# Side-chain replacements in a minibinder against a Microbulbifer tetratricopeptide repeat protein

An aspartate stood out on one helix of the target, a tetratricopeptide repeat protein from Microbulbifer. It placed a negative charge and a hydrogen-bond acceptor beside a largely nonpolar patch of alanine, valine, threonine and leucine.

Target sequence: MNLRYLCANHRQWLIDNTDRAEQAWLDWMERGRMLCEEGNHSEAIPYLGCAFDVAGMLLTREWPSYAVSATRFSDSAAQLMAAYRNQGDEKHHHYLLVGASSVLARQLGDRDKQQLAADCISALYSDGDGKPELLLAGEKPVSHGGASLQLH

Starting binder, 92 residues: NPGKPSYSSKVFILFFWRQSDELLEKYGDEDLREKVEELRERLKRYIEYRKAGDRVSAAEEKDEMAKIAEKIAEKFGGDSEVEEFIAVVRAL

Computed backbone of the complex, before any changes:
Amino acid sequence: MNLRYLCANHRQWLIDNTDRAEQAWLDWMERGRMLCEEGNHSEAIPYLGCAFDVAGMLLTREWPSYAVSATRFSDSAAQLMAAYRNQGDEKHHHYLLVGASSVLARQLGDRDKQQLAADCISALYSDGDGKPELLLAGEKPVSHGGASLQLH
Amino acid sequence: NPGKPSYSSKVFILFFWRQSDELLEKYGDEDLREKVEELRERLKRYIEYRKAGDRVSAAEEKDEMAKIAEKIAEKFGGDSEVEEFIAVVRAL
Repeated sequence: MNLRYLCANHRQWLIDNTDRAEQAWLDWMERGRMLCEEGNHSEAIPYLGCAFDVAGMLLTREWPSYAVSATRFSDSAAQLMAAYRNQGDEKHHHYLLVGASSVLARQLGDRDKQQLAADCISALYSDGDGKPELLLAGEKPVSHGGASLQLH
Repeated sequence: NPGKPSYSSKVFILFFWRQSDELLEKYGDEDLREKVEELRERLKRYIEYRKAGDRVSAAEEKDEMAKIAEKIAEKFGGDSEVEEFIAVVRAL
């Protein structure tokens, strides 16, 4: 994936310390989310982009676990995609959808990770059509691998 | 984003429900069941507060969920599946 928001020196500084990287992710996501809630999507993109880059690095290292890092990577991708869509930038939206899904797809062959990886990809494609399905409101089971889920 | 939160709400919810069901089957513990039920209710409220832009109430639900997660960790710490579930709850 060729889209980068962090320069090489900043990436190296963050890679050298996972606690620092995790804190940076938290800070950038909080700022980016606040800007999106205020309608300032163009200002949010640099923050969400930096968070997305960090989330990708943390996912590669599965820090602090695969479930946390995959969830955070998926969240960063979804928020950044939404910000681009709100700016009418369908090219970046599509590029992120395909790129982030490809990263997550690497784990579909791993029995312990495949269900979460598939769920993350499915969530990104739902947001990609601009009509995300929110499981909280429904009692519809979502089933992959023979399990049914109901939300209350 | 038309006011609907997309921050891990779908994938977090699926993982949360799936993992908590597996833990309840594994342990069969009444206290764990009560705590998971409370976590589920608080998560629903957290998401509604986020949709409404009520960041203070959302933060309060998140803090209470973290306290419940800590109590689960005290009783079931050392089980990697429990630790993974708790890590995700804390990372909300």

Every effect on binding described here was computed rather than measured, as was every structure.

The binder's first helix initially ran across the site, with Y7 and S8 against that aspartate, target D75, and with F12 and F15 on the patch. Its fourth helix met target S65, A67 and V68. Below, residues belong to the binder unless marked as the target's. Each mutant was made from the baseline, the best design up to that point.

1. Taken together, Y7H+V11A+R18M+R50K appeared to strongly disfavor predicted binding. The mutant could not be placed reliably on the target. In the baseline, Y7 had rested on target R33 and D75 and V11 on target C120, while R18 and R50 formed salt bridges with target D119 and E37, respectively. Methionine cannot form such a bridge, but no single replacement could be blamed.

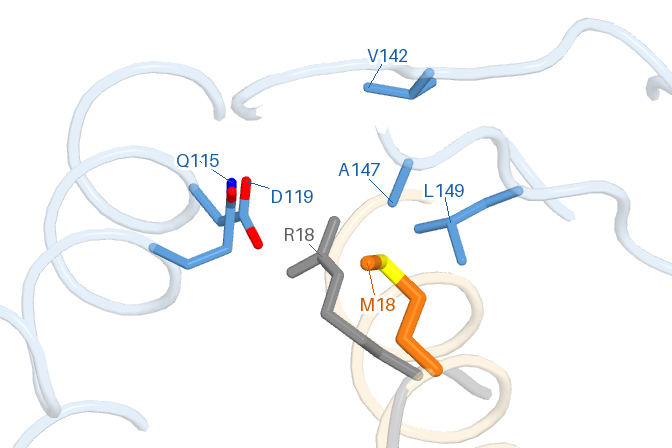
R18M laid onto the baseline pose near target Q115 and D119, with the old side chain gray, the new one orange and target residues blue. Each close-up shows one of several predicted models, with close polar atoms joined by dashes; the discussion ignores those that don't recur across predictions.

2. Consider F12L, which greatly improved predicted binding and became the baseline. Leucine lay against target T71, as phenylalanine had, but the binder shifted. W17 reached target P141, R50 moved away from the like charge of target R33, and R55 lost its salt bridge to target E37. The smaller side chain may have let the first helix settle more comfortably.

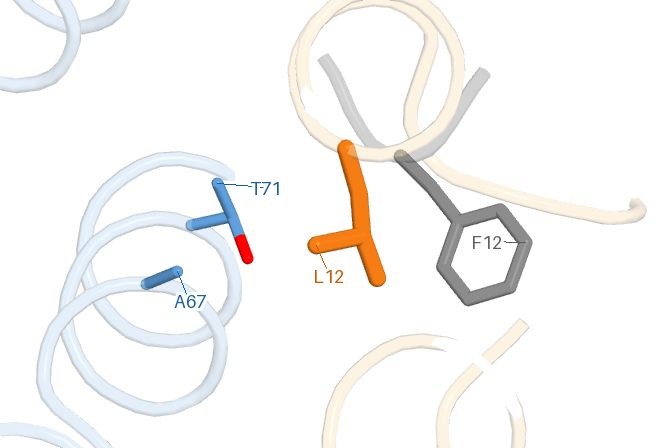
F12L beside target A67 and T71.

3. Modeling suggested that, upon L12F+I47R+K51M+A87P, the binder lost much of its affinity. The restored phenylalanine touched target V68 as well as T71, and P87 added target S65, but V11, R18 and E84 each lost packing. Positions 47 and 51 had little or no contact before or after. Renewed bulk at 12 and a proline within the fourth helix were both plausible causes.

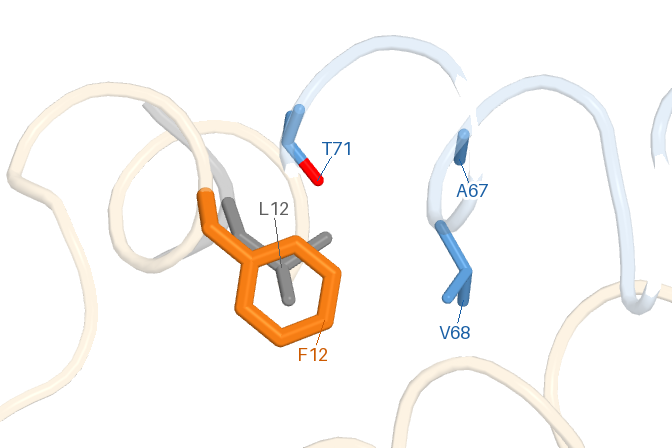
L12F beside target A67, V68 and T71.

4. Introduced into the baseline, Y46K was a neutral change for predicted binding and was not kept. Although the pose moved, neither side chain at this second-helix position made lasting contact with the target, which probably explained the tolerance.

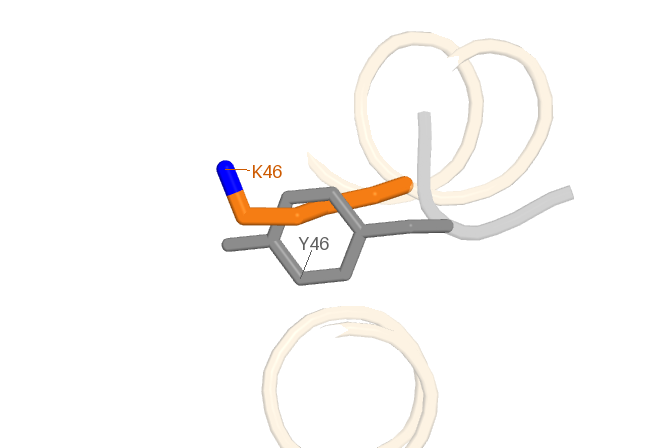
Y46K, with no target residue near enough to draw.

5. As a group, G3N+P5Q+R18S+E84D appeared to disfavor binding in the model. N3 stayed clear of the target, Q5 gained a backbone hydrogen bond to target R33, and L12 reached target V68. However, S18 gave up arginine's contacts with target Q115 and D119, and D84 only grazed target S65, losing the hydrogen bond to the target A67 backbone. These losses may have outweighed the gains.

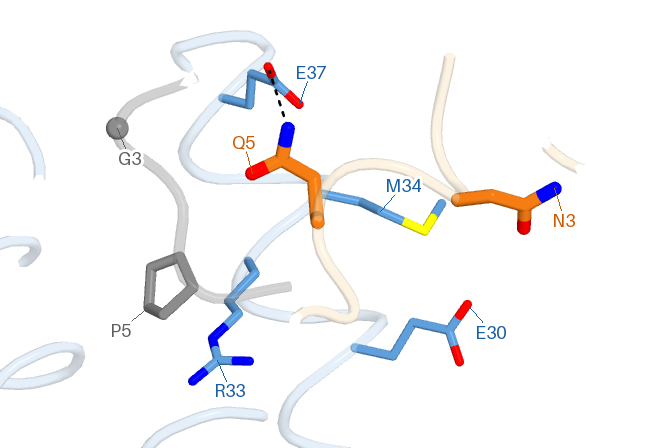
P5Q and G3N near target E30, R33, M34 and E37, with the old binder laid onto the new pose.

6. Consider L14F, which worsened computed binding. Both side chains reached from the first helix to target P141, so the ring found no new partner. As the binder moved, S8 bonded to the target D75 backbone and K51 met target L134, while R18 stopped packing on target Q115. These contacts did not clearly explain the decline.

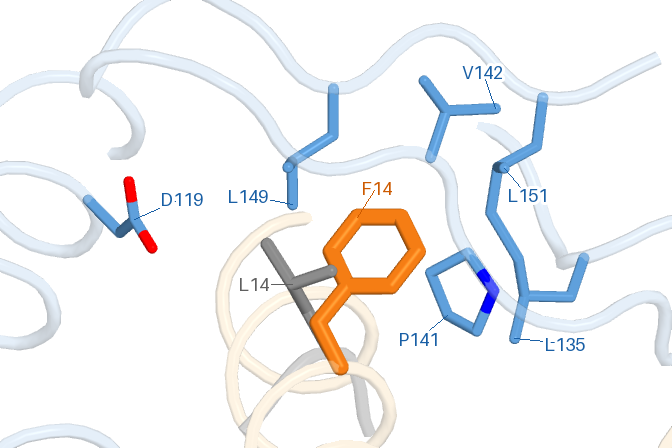
L14F among target D119, L135 and P141.

7. Modeling suggested that K44R+E48D+K51E+E84Y cost the binder much of its affinity, and no dependable bound arrangement emerged. The three second-helix positions had made little or no contact, whereas E84 had engaged target S65 and the target A67 backbone. Exchanging that acid for a bulky ring was therefore a reasonable suspect, though it was not tested alone.

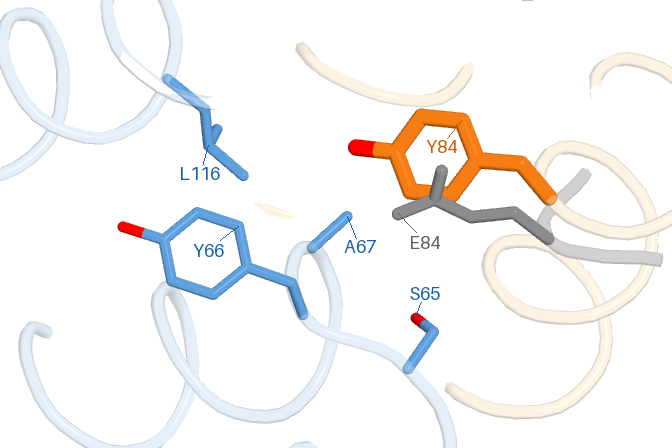
E84Y laid onto the baseline pose near target S65, Y66 and A67.

8. Introduced together, Y7K+L14A+F15Y+E84D was an improvement for predicted binding, and all four replacements were carried forward. Y7 had no stable partner in the baseline, but K7 lay along target A123 and D127 and hydrogen-bonded to the target S126 backbone, a role suited to lysine's long chain and amine tip. A14 largely withdrew from target P141, Y15 kept the packing on target A67 and L116, and D84 hydrogen-bonded to target S65. In the shifted pose, S6 and S8 gained hydrogen bonds to target D75 and S74, respectively. The credit belonged to the set.

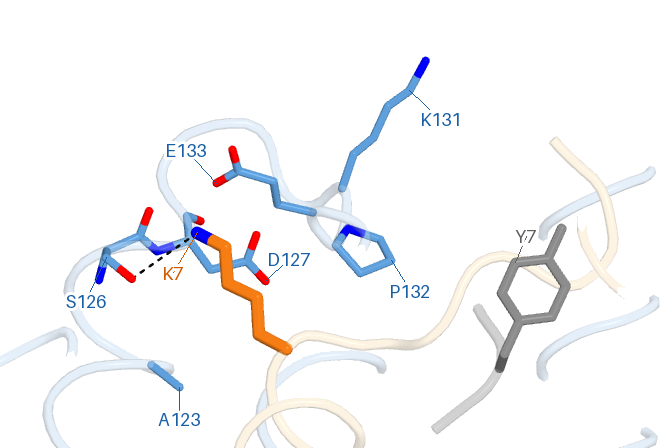
Y7K near target A123, S126 and D127, with the old binder laid onto the new pose.

9. Taken on its own, S9E appeared to favor predicted binding, and it joined the baseline. Serine had made no persistent contact from this first-helix position. Glutamate sat near the like charge of target D75, and K10 lost its packing on target L134 and L135 as the pose changed. The contacts did not account for the gain.

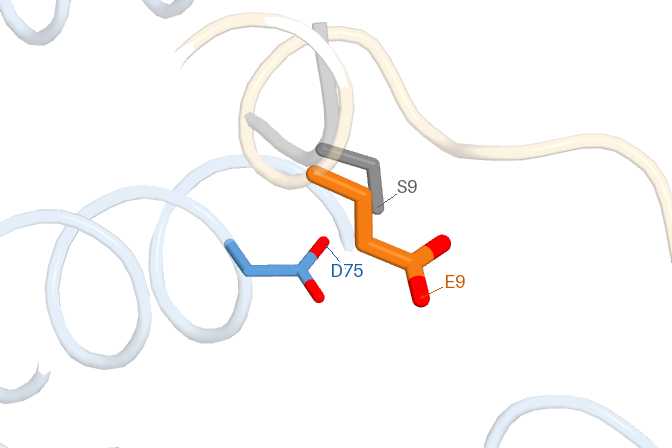
S9E beside target D75.

10. Consider K7R+R18I+D84E+A87S, which sharply worsened modeled binding and left the pose uncertain. In the baseline, K7 had leaned on target A123 and S126, D84 had bonded to target S65, and A87 had touched target P64, while R18 only brushed the target. A broader charged group at 7 or a hydroxyl at 87 might have disturbed packing, but the effects were not separated.

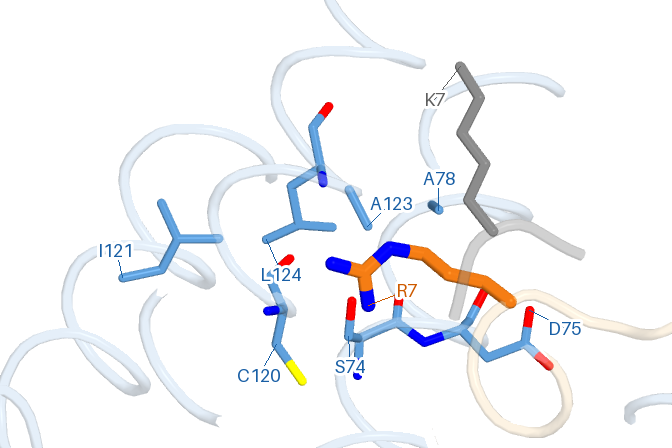
K7R laid onto the baseline pose near target S74, D75, C120 and A123.

11. Modeling suggested that, upon D84M, the binder lost a great deal of affinity. Aspartate's hydrogen bond to target S65 gave way to a glancing contact, and a regained bond from K7 to the target S126 backbone did not compensate. This polar spot on a target loop seemed poorly suited to a nonpolar side chain.

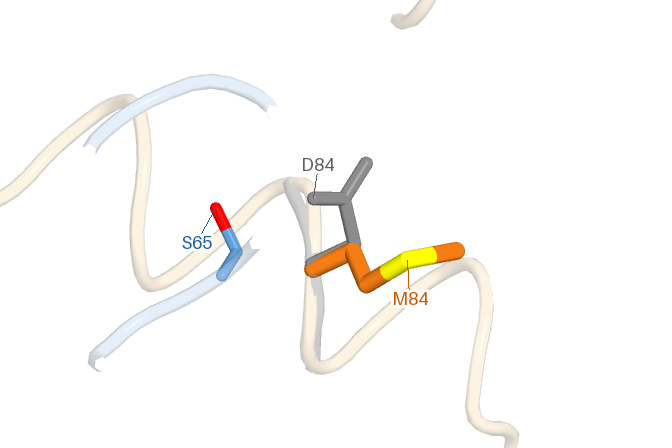
D84M beside target S65, with the old binder laid onto the new pose.

12. Introduced into the baseline, S8W+D84Y+V88A+A91L was a severe setback for predicted binding, with no trustworthy pose. S8 had hydrogen-bonded to target S74 and the target D75 backbone, in a space probably too tight for tryptophan. The mutant also removed the acid facing target S65 and resized two side chains near target V68, so several causes were possible.

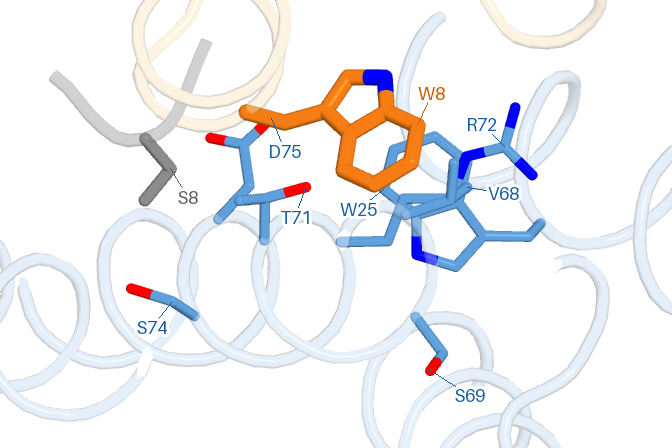
S8W laid onto the baseline pose near target T71, R72, S74 and D75.

13. Taken on its own, D84E appeared binding-neutral in the model, and D84 stayed. Glutamate rested against target S65 without aspartate's hydrogen bond. Losing that bond was thus unlikely to be the whole explanation for the methionine result, and an acidic or polar character probably mattered more. It also pointed toward the other replacements in mutant 10.

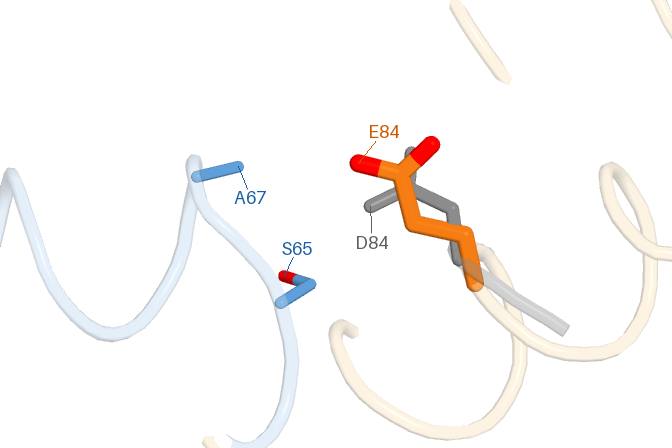
D84E beside target S65 and A67.

14. Consider E9D+V11F+Y15W+D84E, which left predicted binding far weaker. V11 had touched target T71 and D119, whereas F11 spread over target L116, D119, C120 and A123. W15 kept tyrosine's partners, and D9 and E84 made only marginal contact. Meanwhile, S8 lost its hydrogen bonds to target S74 and D75. The larger rings may have pushed the first helix off those polar anchors.

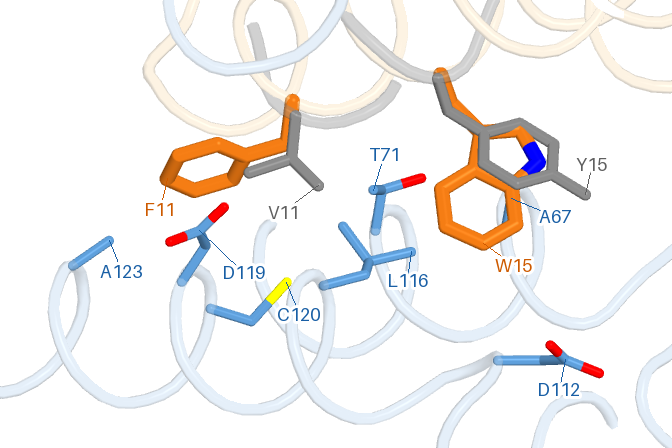
V11F and Y15W near target A67, T71, L116 and D119, with the old binder laid onto the new pose.

15. Modeling suggested a steep loss of affinity upon K4N+L12F+Y15F+K62I, and the complex could not be predicted with confidence. K4 and K62 had lacked steady partners, while L12 and Y15 had covered target A67, T71 and L116. Phenylalanine at 12 was the leading suspect, given mutant 2, although the other replacements could have contributed.

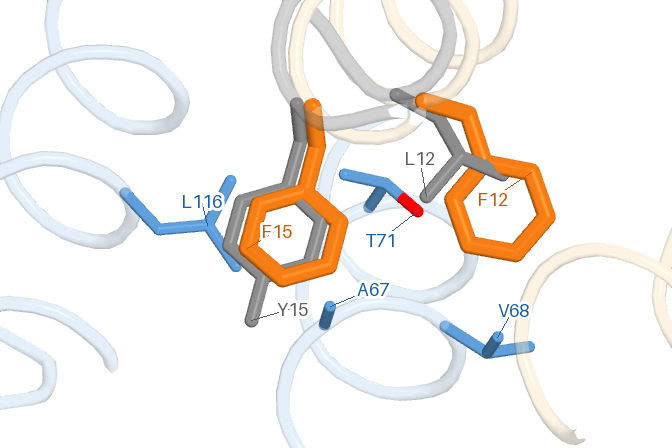
L12F and Y15F laid onto the baseline pose near target A67, V68, T71 and L116.

16. Introduced into this binder, S6D was a setback for computed binding. Serine, in the loop before the first helix, had hydrogen-bonded to target D75. Aspartate instead brought a like charge close to it, while forming a salt bridge with target R33. In the shifted pose, W17 met target E139, K140 and P141, and E9 moved away from target D75. Trading a hydrogen bond for repulsion apparently cost more than these changes returned.

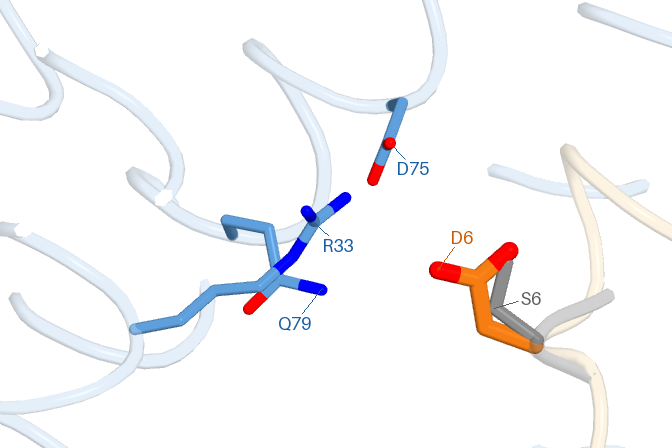
S6D near target R33, D75 and Q79, with the old binder laid onto the new pose.

The best design overall was mutant 9, which carried Y7K+S9E+F12L+L14A+F15Y+E84D relative to the start. It was predicted to bind far better than the starting binder, through a confidently modeled interface.

Final sequence: NPGKPSKSEKVLIAYFWRQSDELLEKYGDEDLREKVEELRERLKRYIEYRKAGDRVSAAEEKDEMAKIAEKIAEKFGGDSEVEDFIAVVRAL

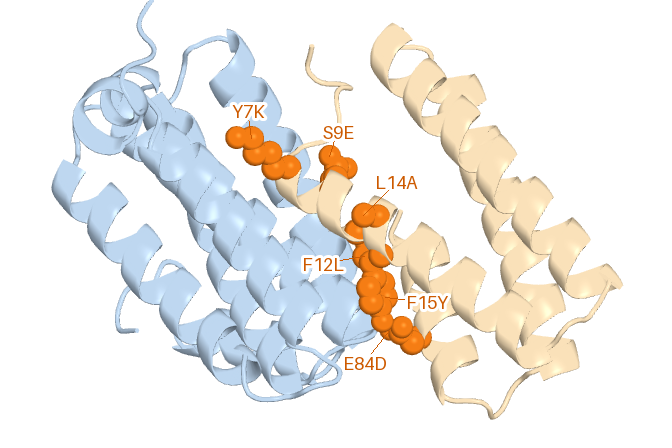
The whole final complex, with the target pale blue, the binder pale orange and side chains that differ from the start as orange spheres.

The predictions favored an interface carried by the first helix and the loop before it, with support from the fourth helix. Small hydroxyl side chains at 6 and 8 suited target S74 and D75. Leucine at 12, on target A67 and T71, was much preferred to phenylalanine, and glutamate at 9 helped for unexplained reasons. Lysine at 7 against target A123 and S126, alanine at 14, and tyrosine at 15 over target A67 and L116 were supported only as part of a group. An acid of either length suited position 84 opposite target S65, while compact V11, A87 and A91 completed the packing.

The predictions argued against aspartate at 6, phenylalanine at 12 or 14, and methionine at 84. Large rings at 8, 11 and 84, tryptophan at 15 and proline at 87 also looked risky, though each appeared only in combinations. Overall, the models favored moderately sized side chains that preserved the polar contacts over bulkier ones that touched more of the target.